# Reading mutations in a nanobody against a BRCT domain-containing protein

The starting design is a 124-residue nanobody (VHH), modelled with all three CDR loops against a BRCT domain-containing protein from Gammaproteobacteria.

Target sequence: MSVLTFLYRDVTGVETTRSLVTWRESSRYIQGCSPTESLPKTYRKDRILQFFEGVHLLLGADAPPTPEPAPKAMPDMRPQILFTGFKSADKDRLESVATEHGFRVMKTVGKSLSILCIGGNAGPTKVESAQGYGAFILTEEQFSHLVKTGEVPC

Starting nanobody: EVQLVESGGGVVQPGRSLRLSCAASGFSLRIFGAHWVRQAPGKGLEWIGYIYHKGRTDYNPSLKSLVTISRDDSTNTLYLQMNSLRAEDTAIYYCAKDEFAYTPVRTGDTIDYWGKGTLVTVSS

Backbone model:
């Protein structure tokens, strides 16, 4: 039975040893199951600190390092969010939460905006523009619920 | 609560086509993207593809010519169209959602919500 074992650092900086008995590799990820879990997990290769066993079974394990600063031609595919009508401290906190949860924070309303999150001082022009583009209009509480549960509040 | 319910699996002859459905509730596909993933008997998980909140799709290169992911925003339903099915496509097919809104910039535990899966058997 082949086992892939590696030290992994998650986004919070916690380092854990992971062991997979079944896995699938892509260019940026290893996805697989531990001996004790039936649901798969996805691991970023750039967060693997060290391999303990099985590295010779990976595709590109012997490939030379690719230079990191290649031009990024890939469009940014994060869903876009704009916060308006908030005091500076509240806006900074909300934008940090949004960024952490995979949203792209925007400075203006555009055609691709997914969410306009409004505070008490939100102006009608941005709301009208966002509605015209089909964005969800959320309050701070609705946005907090969305990031916590994944649900779109009523 | 977030729920994902796959349907449309069954026995199909090689060379035929099959469309799977995934009814999503508790979140909007217009905000969160979703995955299709499969697991053949005795094998590891194989990522099939992803549909972004704006409808763009990315596919596993080895499956790209055989599959199409689409969705219906009015019903919040995700679809997987598979063509020219082969015996090696026999698997349990899952739809799945990350906790975060965008998959490639994620922690190692990026896929947090799974359906129970639907079995597809390709057999003559």
């Amino acid at each position: 039975m082949s086992v892939l074992t590696f030290l992994y650092r998650d986004v919070t900086g916690v380092e854990t040893t992971r062991s997979l008995v079944t896995w699938r590799e892509s260019s940026r990820y290893i996805q697989g199951c531990s001996p004790t879990e039936s649901l798969p997990k996805t691991y970023r290769k750039d967060r693997i600190l060290q391999f303990f066993e099985g590295v010779h079974l990976l595709l590109g394990a012997d490939a030379p390092p690719t230079p990191e600063p290649a031009p990024k031609a890939m469009p940014d595919m994060r869903p876009q969010i704009l916060f308006t009508g908030f005091k500076s401290a509240d806006k900074d906190r909300l934008e940090s939460v949004a960024t952490e949860h995979g949203f792209r924070v925007m400075k203006t309303v555009g055609k691709s905006l997914s969410i306009l999150c409004i505070g008490g001082n939100a102006g009608p022009t941005k709301v009208e523009s966002a509605q015209g583009y089909g964005a969800f209009i959320l309050t701070e509480e609705q946005f907090s619920h969305l990031v916590k549960t994944g649900e779109v509040p009523c | 609560e977030v729920q994902l319910v796959e349907s449309g699996g069954g026995v199909v002859q090689p060379g035929r086509s099959l469309r799977l459905s995934c009814a999503a509730s508790g979140f909007s596909l217009r905000i969160f993207g979703a995955h299709w993933v499969r697991q053949a008997p005795g094998k590891g998980l194989e990522w099939i593809g992803y549909i972004y909140h704006k409808g763009r799709t990315d596919y596993n290169p080895s499956l790209k010519s055989l599959v199409t992911i689409s969705r219906d925003d009015s019903t919040n339903t995700l679809y997987l169209q598979m063509n020219s099915l082969r015996a090696e496509d026999t698997a349990i097919y899952y739809c799945a959602k990350d906790e975060f809104a965008y998959t490639p910039v994620r922690t190692g535990d990026t896929i947090d919500y799974w359906g129970k899966g639907t079995l597809v058997t390709v057999s003559s």

Numbering runs sequentially along each chain, with no antibody scheme. The structures, and every call on whether a mutation helps, hurts or leaves binding alone, are computed rather than measured.

In CDR1, I31 and F32 cover a hydrophobic patch formed by target F103, I115, F136, L146 and G150, while S28 and R30 lean on target F136. CDR2 puts Y52 and R56 against target M77, and H53 against target P79. In CDR3, F100 rests on target H101, A101 makes a backbone hydrogen bond to that histidine, and D109 forms a salt bridge with target R18.

Each variant is made from the incumbent, the best design so far, and compared with it.

## Y102D

Carrying Y102D, the nanobody is probably a weaker binder than the incumbent. This CDR3 tyrosine lies against target M77, R78 and G102, and with aspartate there is no reliable pose. An acid near target R78 might look attractive, but a short, charged side chain is costly to strip of water and may pack poorly here. Tyrosine stays.

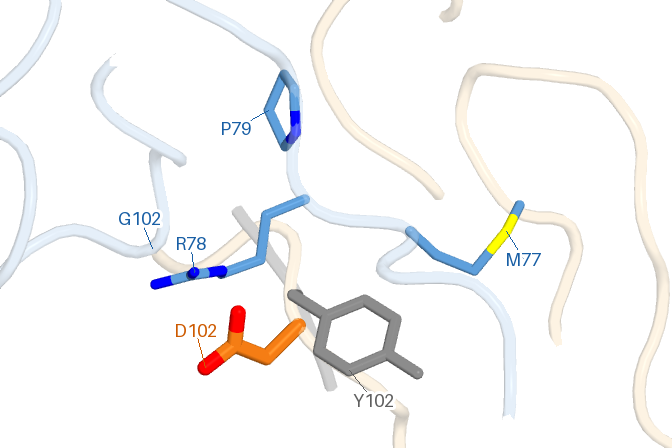
Y102D beside target M77, R78, P79 and G102, with the old side chain gray, the new one orange and target residues blue. In every panel, a dashed line is a polar contact in that particular model; the text goes by what most predictions agree on, which may be fewer bonds.

## Y102F

For Y102F, the computed result is a loss of binding relative to the incumbent, so it is dropped. Phenylalanine keeps the ring that meets target M77, R78 and G102, yet the complex cannot be placed with confidence. Only the hydroxyl is missing, which suggests that this group matters.

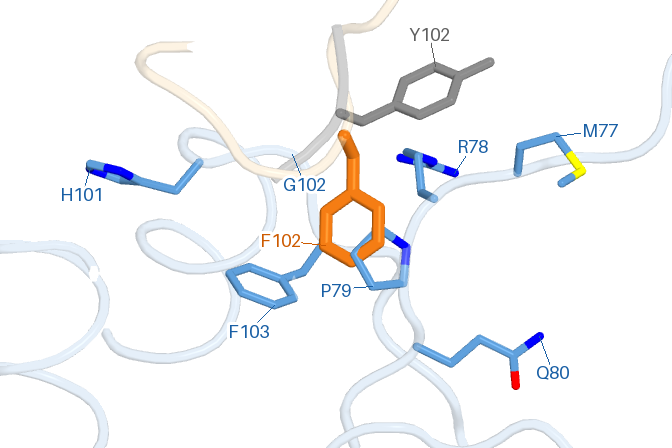
Y102F laid onto the earlier pose, near target M77, R78, P79 and G102.

## G26H

Given G26H, the variant is expected to surpass the incumbent in binding. The CDR1 glycine only grazes target G150, E151 and V152, whereas histidine packs against E151, plausibly a good polar partner for it.

Elsewhere, binder Y94 and W114 gain contact with target L39, and binder D109 loses target R18 and K41, so the benefit need not be purely local. G26H is carried forward.

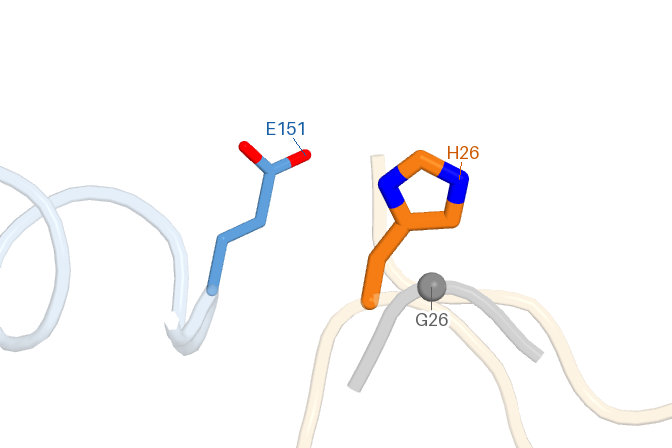
G26H beside target E151.

## Y102Q

With Y102Q, the nanobody is predicted to attach less firmly. The tyrosine's packing on target M77, R78 and G102 gives way to an uncertain pose. Glutamine is neutral and can hydrogen bond, so polarity alone seems insufficient. The incumbent stands.

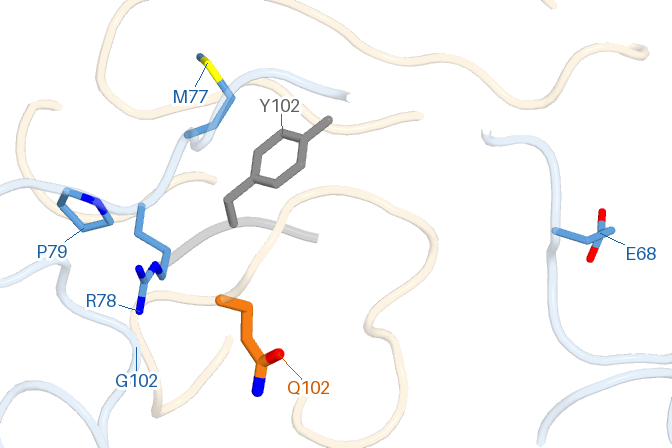
Y102Q with target E68, M77, R78, P79 and G102.

## E99D

When E99D is introduced, modelled binding weakens. The CDR3 glutamate touches target V11 and forms a salt bridge with target R47. Aspartate, one methylene shorter, pairs with target R44 instead.

The nanobody shifts, and its L45, Y94 and W114 lose contacts with target L39 and P40. Keeping the charge does not preserve the geometry, and the mutation is discarded.

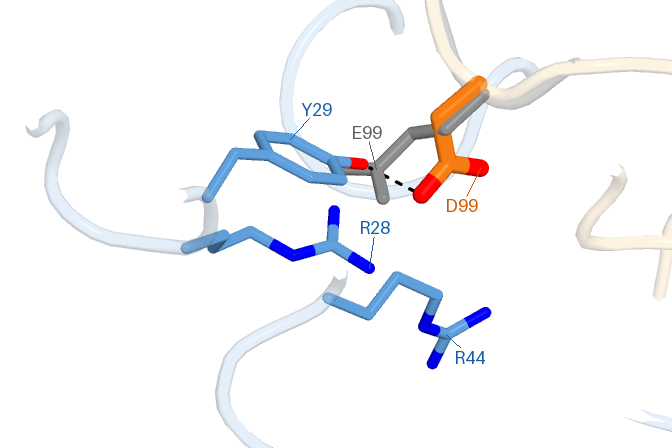
E99D with target R28, Y29 and R44, the old binder laid onto the new pose.

## F100K

Carrying F100K, the nanobody probably binds about as well as the incumbent. The CDR3 phenylalanine touches target Y29, R44 and H101, while lysine keeps only H101. The pose moves and binder Y94 leaves target L39. The contacts do not explain why these losses cost so little. Phenylalanine stays.

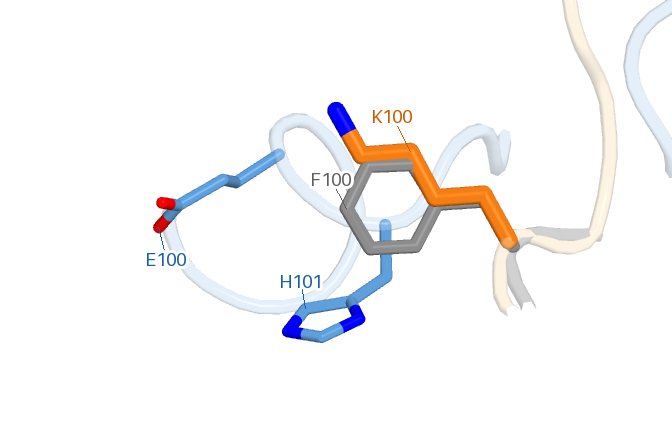
F100K near target E100 and H101, with the old binder superposed on the new pose.

## Y102L

For Y102L, the predicted result is a large loss of binding. No dependable pose replaces the tyrosine's contacts with target M77, R78 and G102. Leucine might seem a natural neighbor for methionine, but a purely hydrophobic side chain apparently does not satisfy this site. It is not kept.

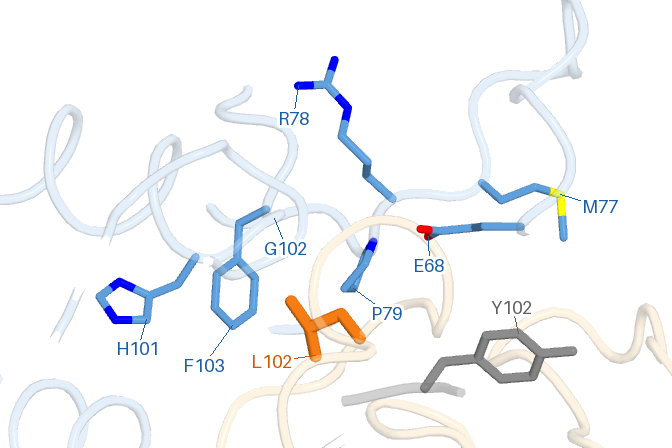
Y102L among target M77, R78, P79, H101, G102 and F103.

## Y102E

Given Y102E, the variant is expected to fall far short of the incumbent in binding, and is set aside. Its placement is too uncertain to say what glutamate does at target M77, R78 and G102. Both acids lose, which argues against simply matching the charge of the nearby arginine.

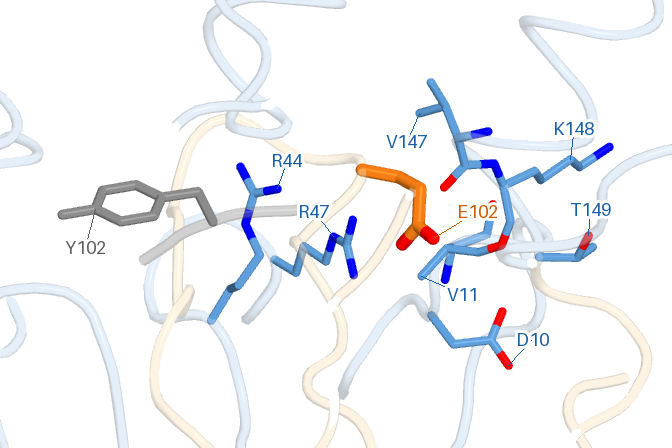
Y102E laid onto the earlier pose, with target D10, V11, R44, R47 and V147 to T149.

## I111Q

With I111Q, the nanobody is predicted to attach about as firmly as before. In CDR3, I111 hydrogen bonds through its backbone to target T42. Glutamine makes no persistent contact, and binder W114 loses target L39. Those interactions therefore seem to contribute little. The incumbent keeps isoleucine.

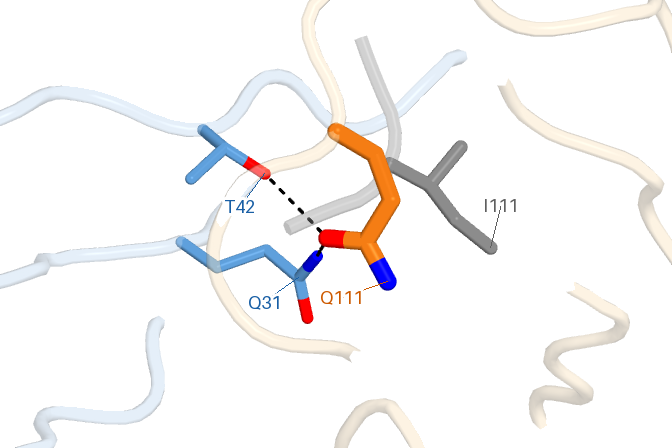
I111Q with target Q31 and T42.

## T110Q

When T110Q enters the incumbent, computed binding weakens. The CDR3 threonine rests on target Y29, but the longer glutamine finds no lasting partner. The pose shifts, separating binder Y94 from target L39 and binder W114 from target P40. The lost packing may account for the drop, and threonine stays.

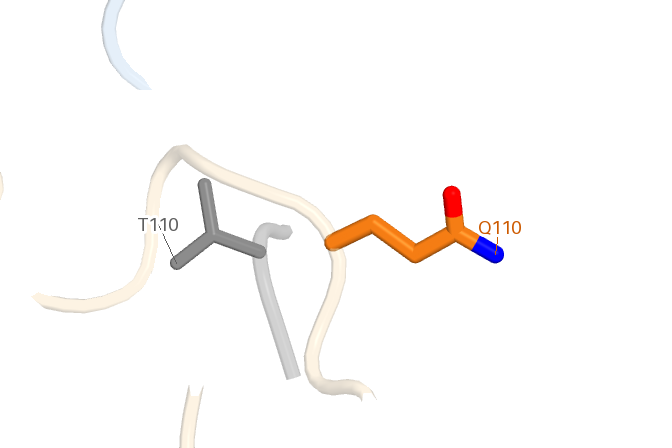
T110Q with the old binder laid onto the new pose and no target residue close enough to draw.

## E99R

Carrying E99R, the nanobody is probably a stronger binder than the incumbent. Reversing this CDR3 charge gives up the contact with target V11 and the salt bridge to target R47, and arginine only brushes target H101.

As the nanobody repositions, its H53 gains target R78, while its H26, L45 and Y94 lose packing on target E151, P40 and L39, respectively. The arginine's own contacts do not explain the gain, which may come from the new pose. E99R joins G26H.

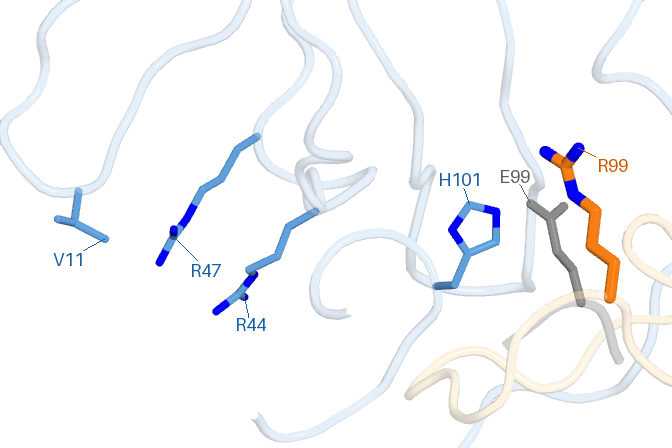
E99R with target V11, R44, R47 and H101.

## V105Y

For V105Y, predicted binding is on a par with the incumbent. The pose moves, but neither side chain holds a contact with the target at this CDR3 position, so the larger ring seems to have nothing to work with. Valine stays.

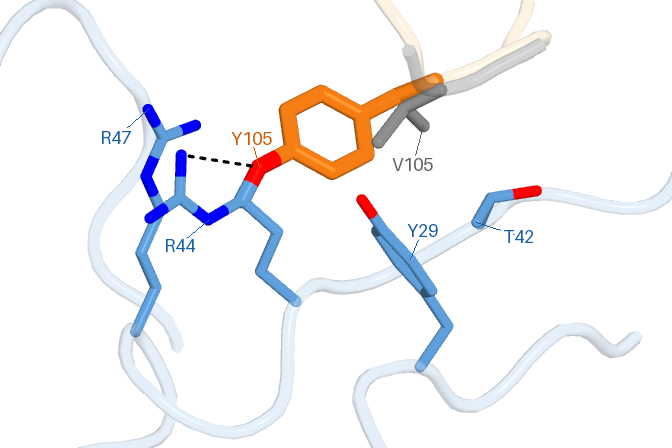
V105Y with target Y29, T42, R44 and R47, the old binder laid onto the new pose.

## Y102T

Given Y102T, the variant is expected to bind better than the incumbent. Threonine gives up the tyrosine's contact with target M77, keeps target R78 and G102, and adds a hydrogen bond to the G102 backbone. The pose adjusts, bringing binder K54 onto target M77.

A hydroxyl on a short side chain may be well placed to reach that backbone. Tyrosine also has a hydroxyl, and every losing replacement lacks one, although those were tested before E99R. Y102T is carried forward.

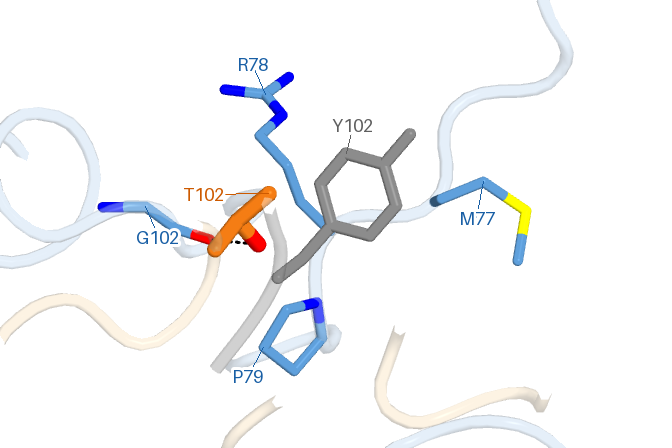
Y102T beside target M77, R78, P79 and G102.

## F32L

With F32L, the nanobody is predicted to attach far less firmly. The CDR1 phenylalanine sits on target L146 and G150, and the leucine variant has no trustworthy pose. Both residues are hydrophobic, so the ring's reach and flat shape likely matter. F32 is retained.

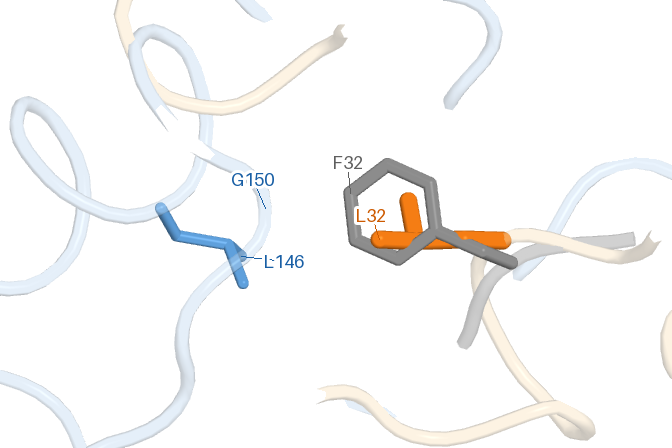
F32L laid onto the earlier pose, beside target L146 and G150.

## K54N

When K54N is introduced, modelled binding improves. The CDR2 lysine lies against target M77, while asparagine scarcely reaches it in a shifted pose. Less contact does not explain a gain, though removing a long, charged side chain from the interface could lower the cost of desolvating and ordering it. K54N is kept.

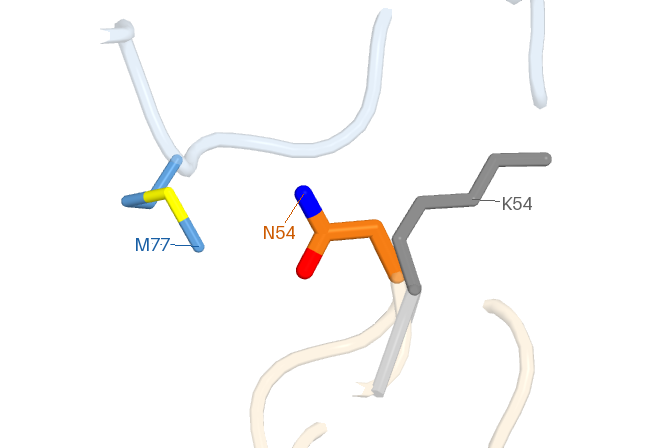
K54N near target M77, with the old binder superposed on the new pose.

## F100K alongside E99R, Y102T and K54N

Carrying F100K in this background, the nanobody is probably a weaker binder than the incumbent. Binder F100 now lies against target E100 and H101. Lysine keeps only the histidine and forms no salt bridge with the glutamate.

The same mutation was roughly neutral earlier, so the ring's value seems to depend on the surrounding sequence and pose. Phenylalanine stays.

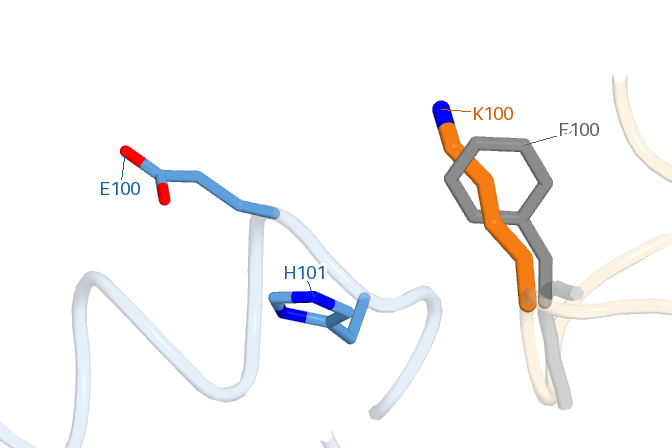
F100K in this background, with target E100 and H101 and the old binder laid onto the new pose.

## F100N

For F100N, the computed result is a large loss of binding. The pose shifts, and asparagine hardly meets target E100 and H101, where the ring had packed. Lysine's milder penalty may reflect a chain long enough to still lie against the histidine. F100N is rejected.

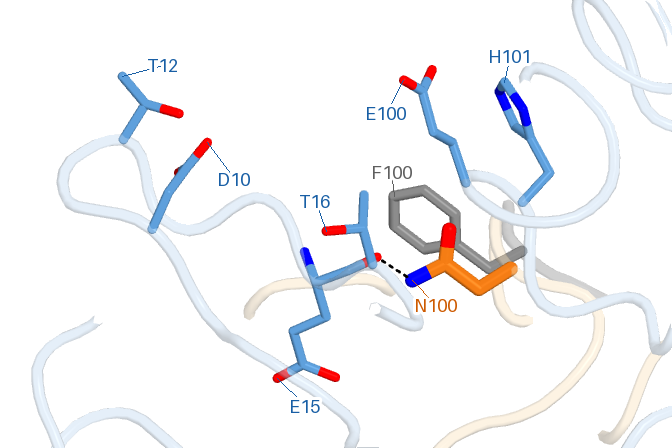
F100N with target D10, T12, E15, T16, E100 and H101.

## The design with G26H, K54N, E99R and Y102T

The best design overall carries these four mutations. Its predicted binding is far better than the start's, and its interface is modelled with moderate confidence.

Final nanobody: EVQLVESGGGVVQPGRSLRLSCAASHFSLRIFGAHWVRQAPGKGLEWIGYIYHNGRTDYNPSLKSLVTISRDDSTNTLYLQMNSLRAEDTAIYYCAKDRFATTPVRTGDTIDYWGKGTLVTVSS

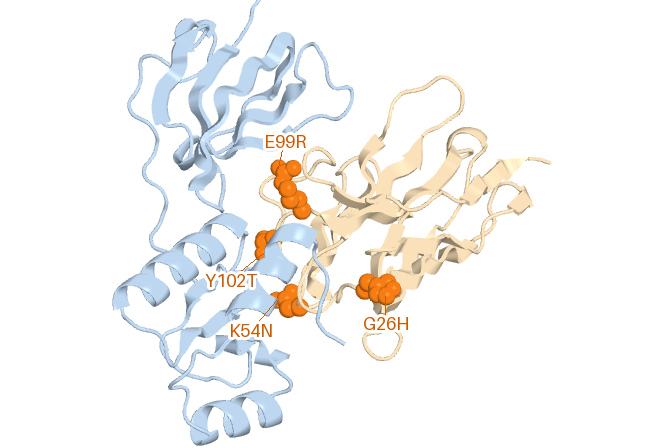
The whole final complex, with the target pale blue, the binder pale orange and side chains that differ from the start as orange spheres.

## What this target wants from a binder

The predictions favor a hydrophobic anchor in CDR1. Binder I31 covers target F103, I115, F136 and L146, and an aromatic F32 meets target L146 and G150. Histidine is preferred to glycine at binder position 26, where it ends up sharing a backbone hydrogen bond with target V152.

In CDR3, they favor a broad side chain at position 100 against target E100 and H101, and threonine at 102 to hydrogen bond with the target G102 backbone. Between them, binder A101 pairs with the backbone of target H101. In CDR2, Y52, H53 and R56 hold the target loop from M77 to P79, though, like binder I31 and A101, they are never varied. Arginine at binder 99 and asparagine at 54 are preferred despite little direct contact, perhaps through their effect on the pose.

The changes to avoid, on these predictions, are leucine at binder 32, aspartate at 99, asparagine or (in the final background) lysine at 100, and glutamine at 110. At binder 102, acids, glutamine and the purely hydrophobic replacements all fare poorly, and a compact side chain with a hydroxyl is favored.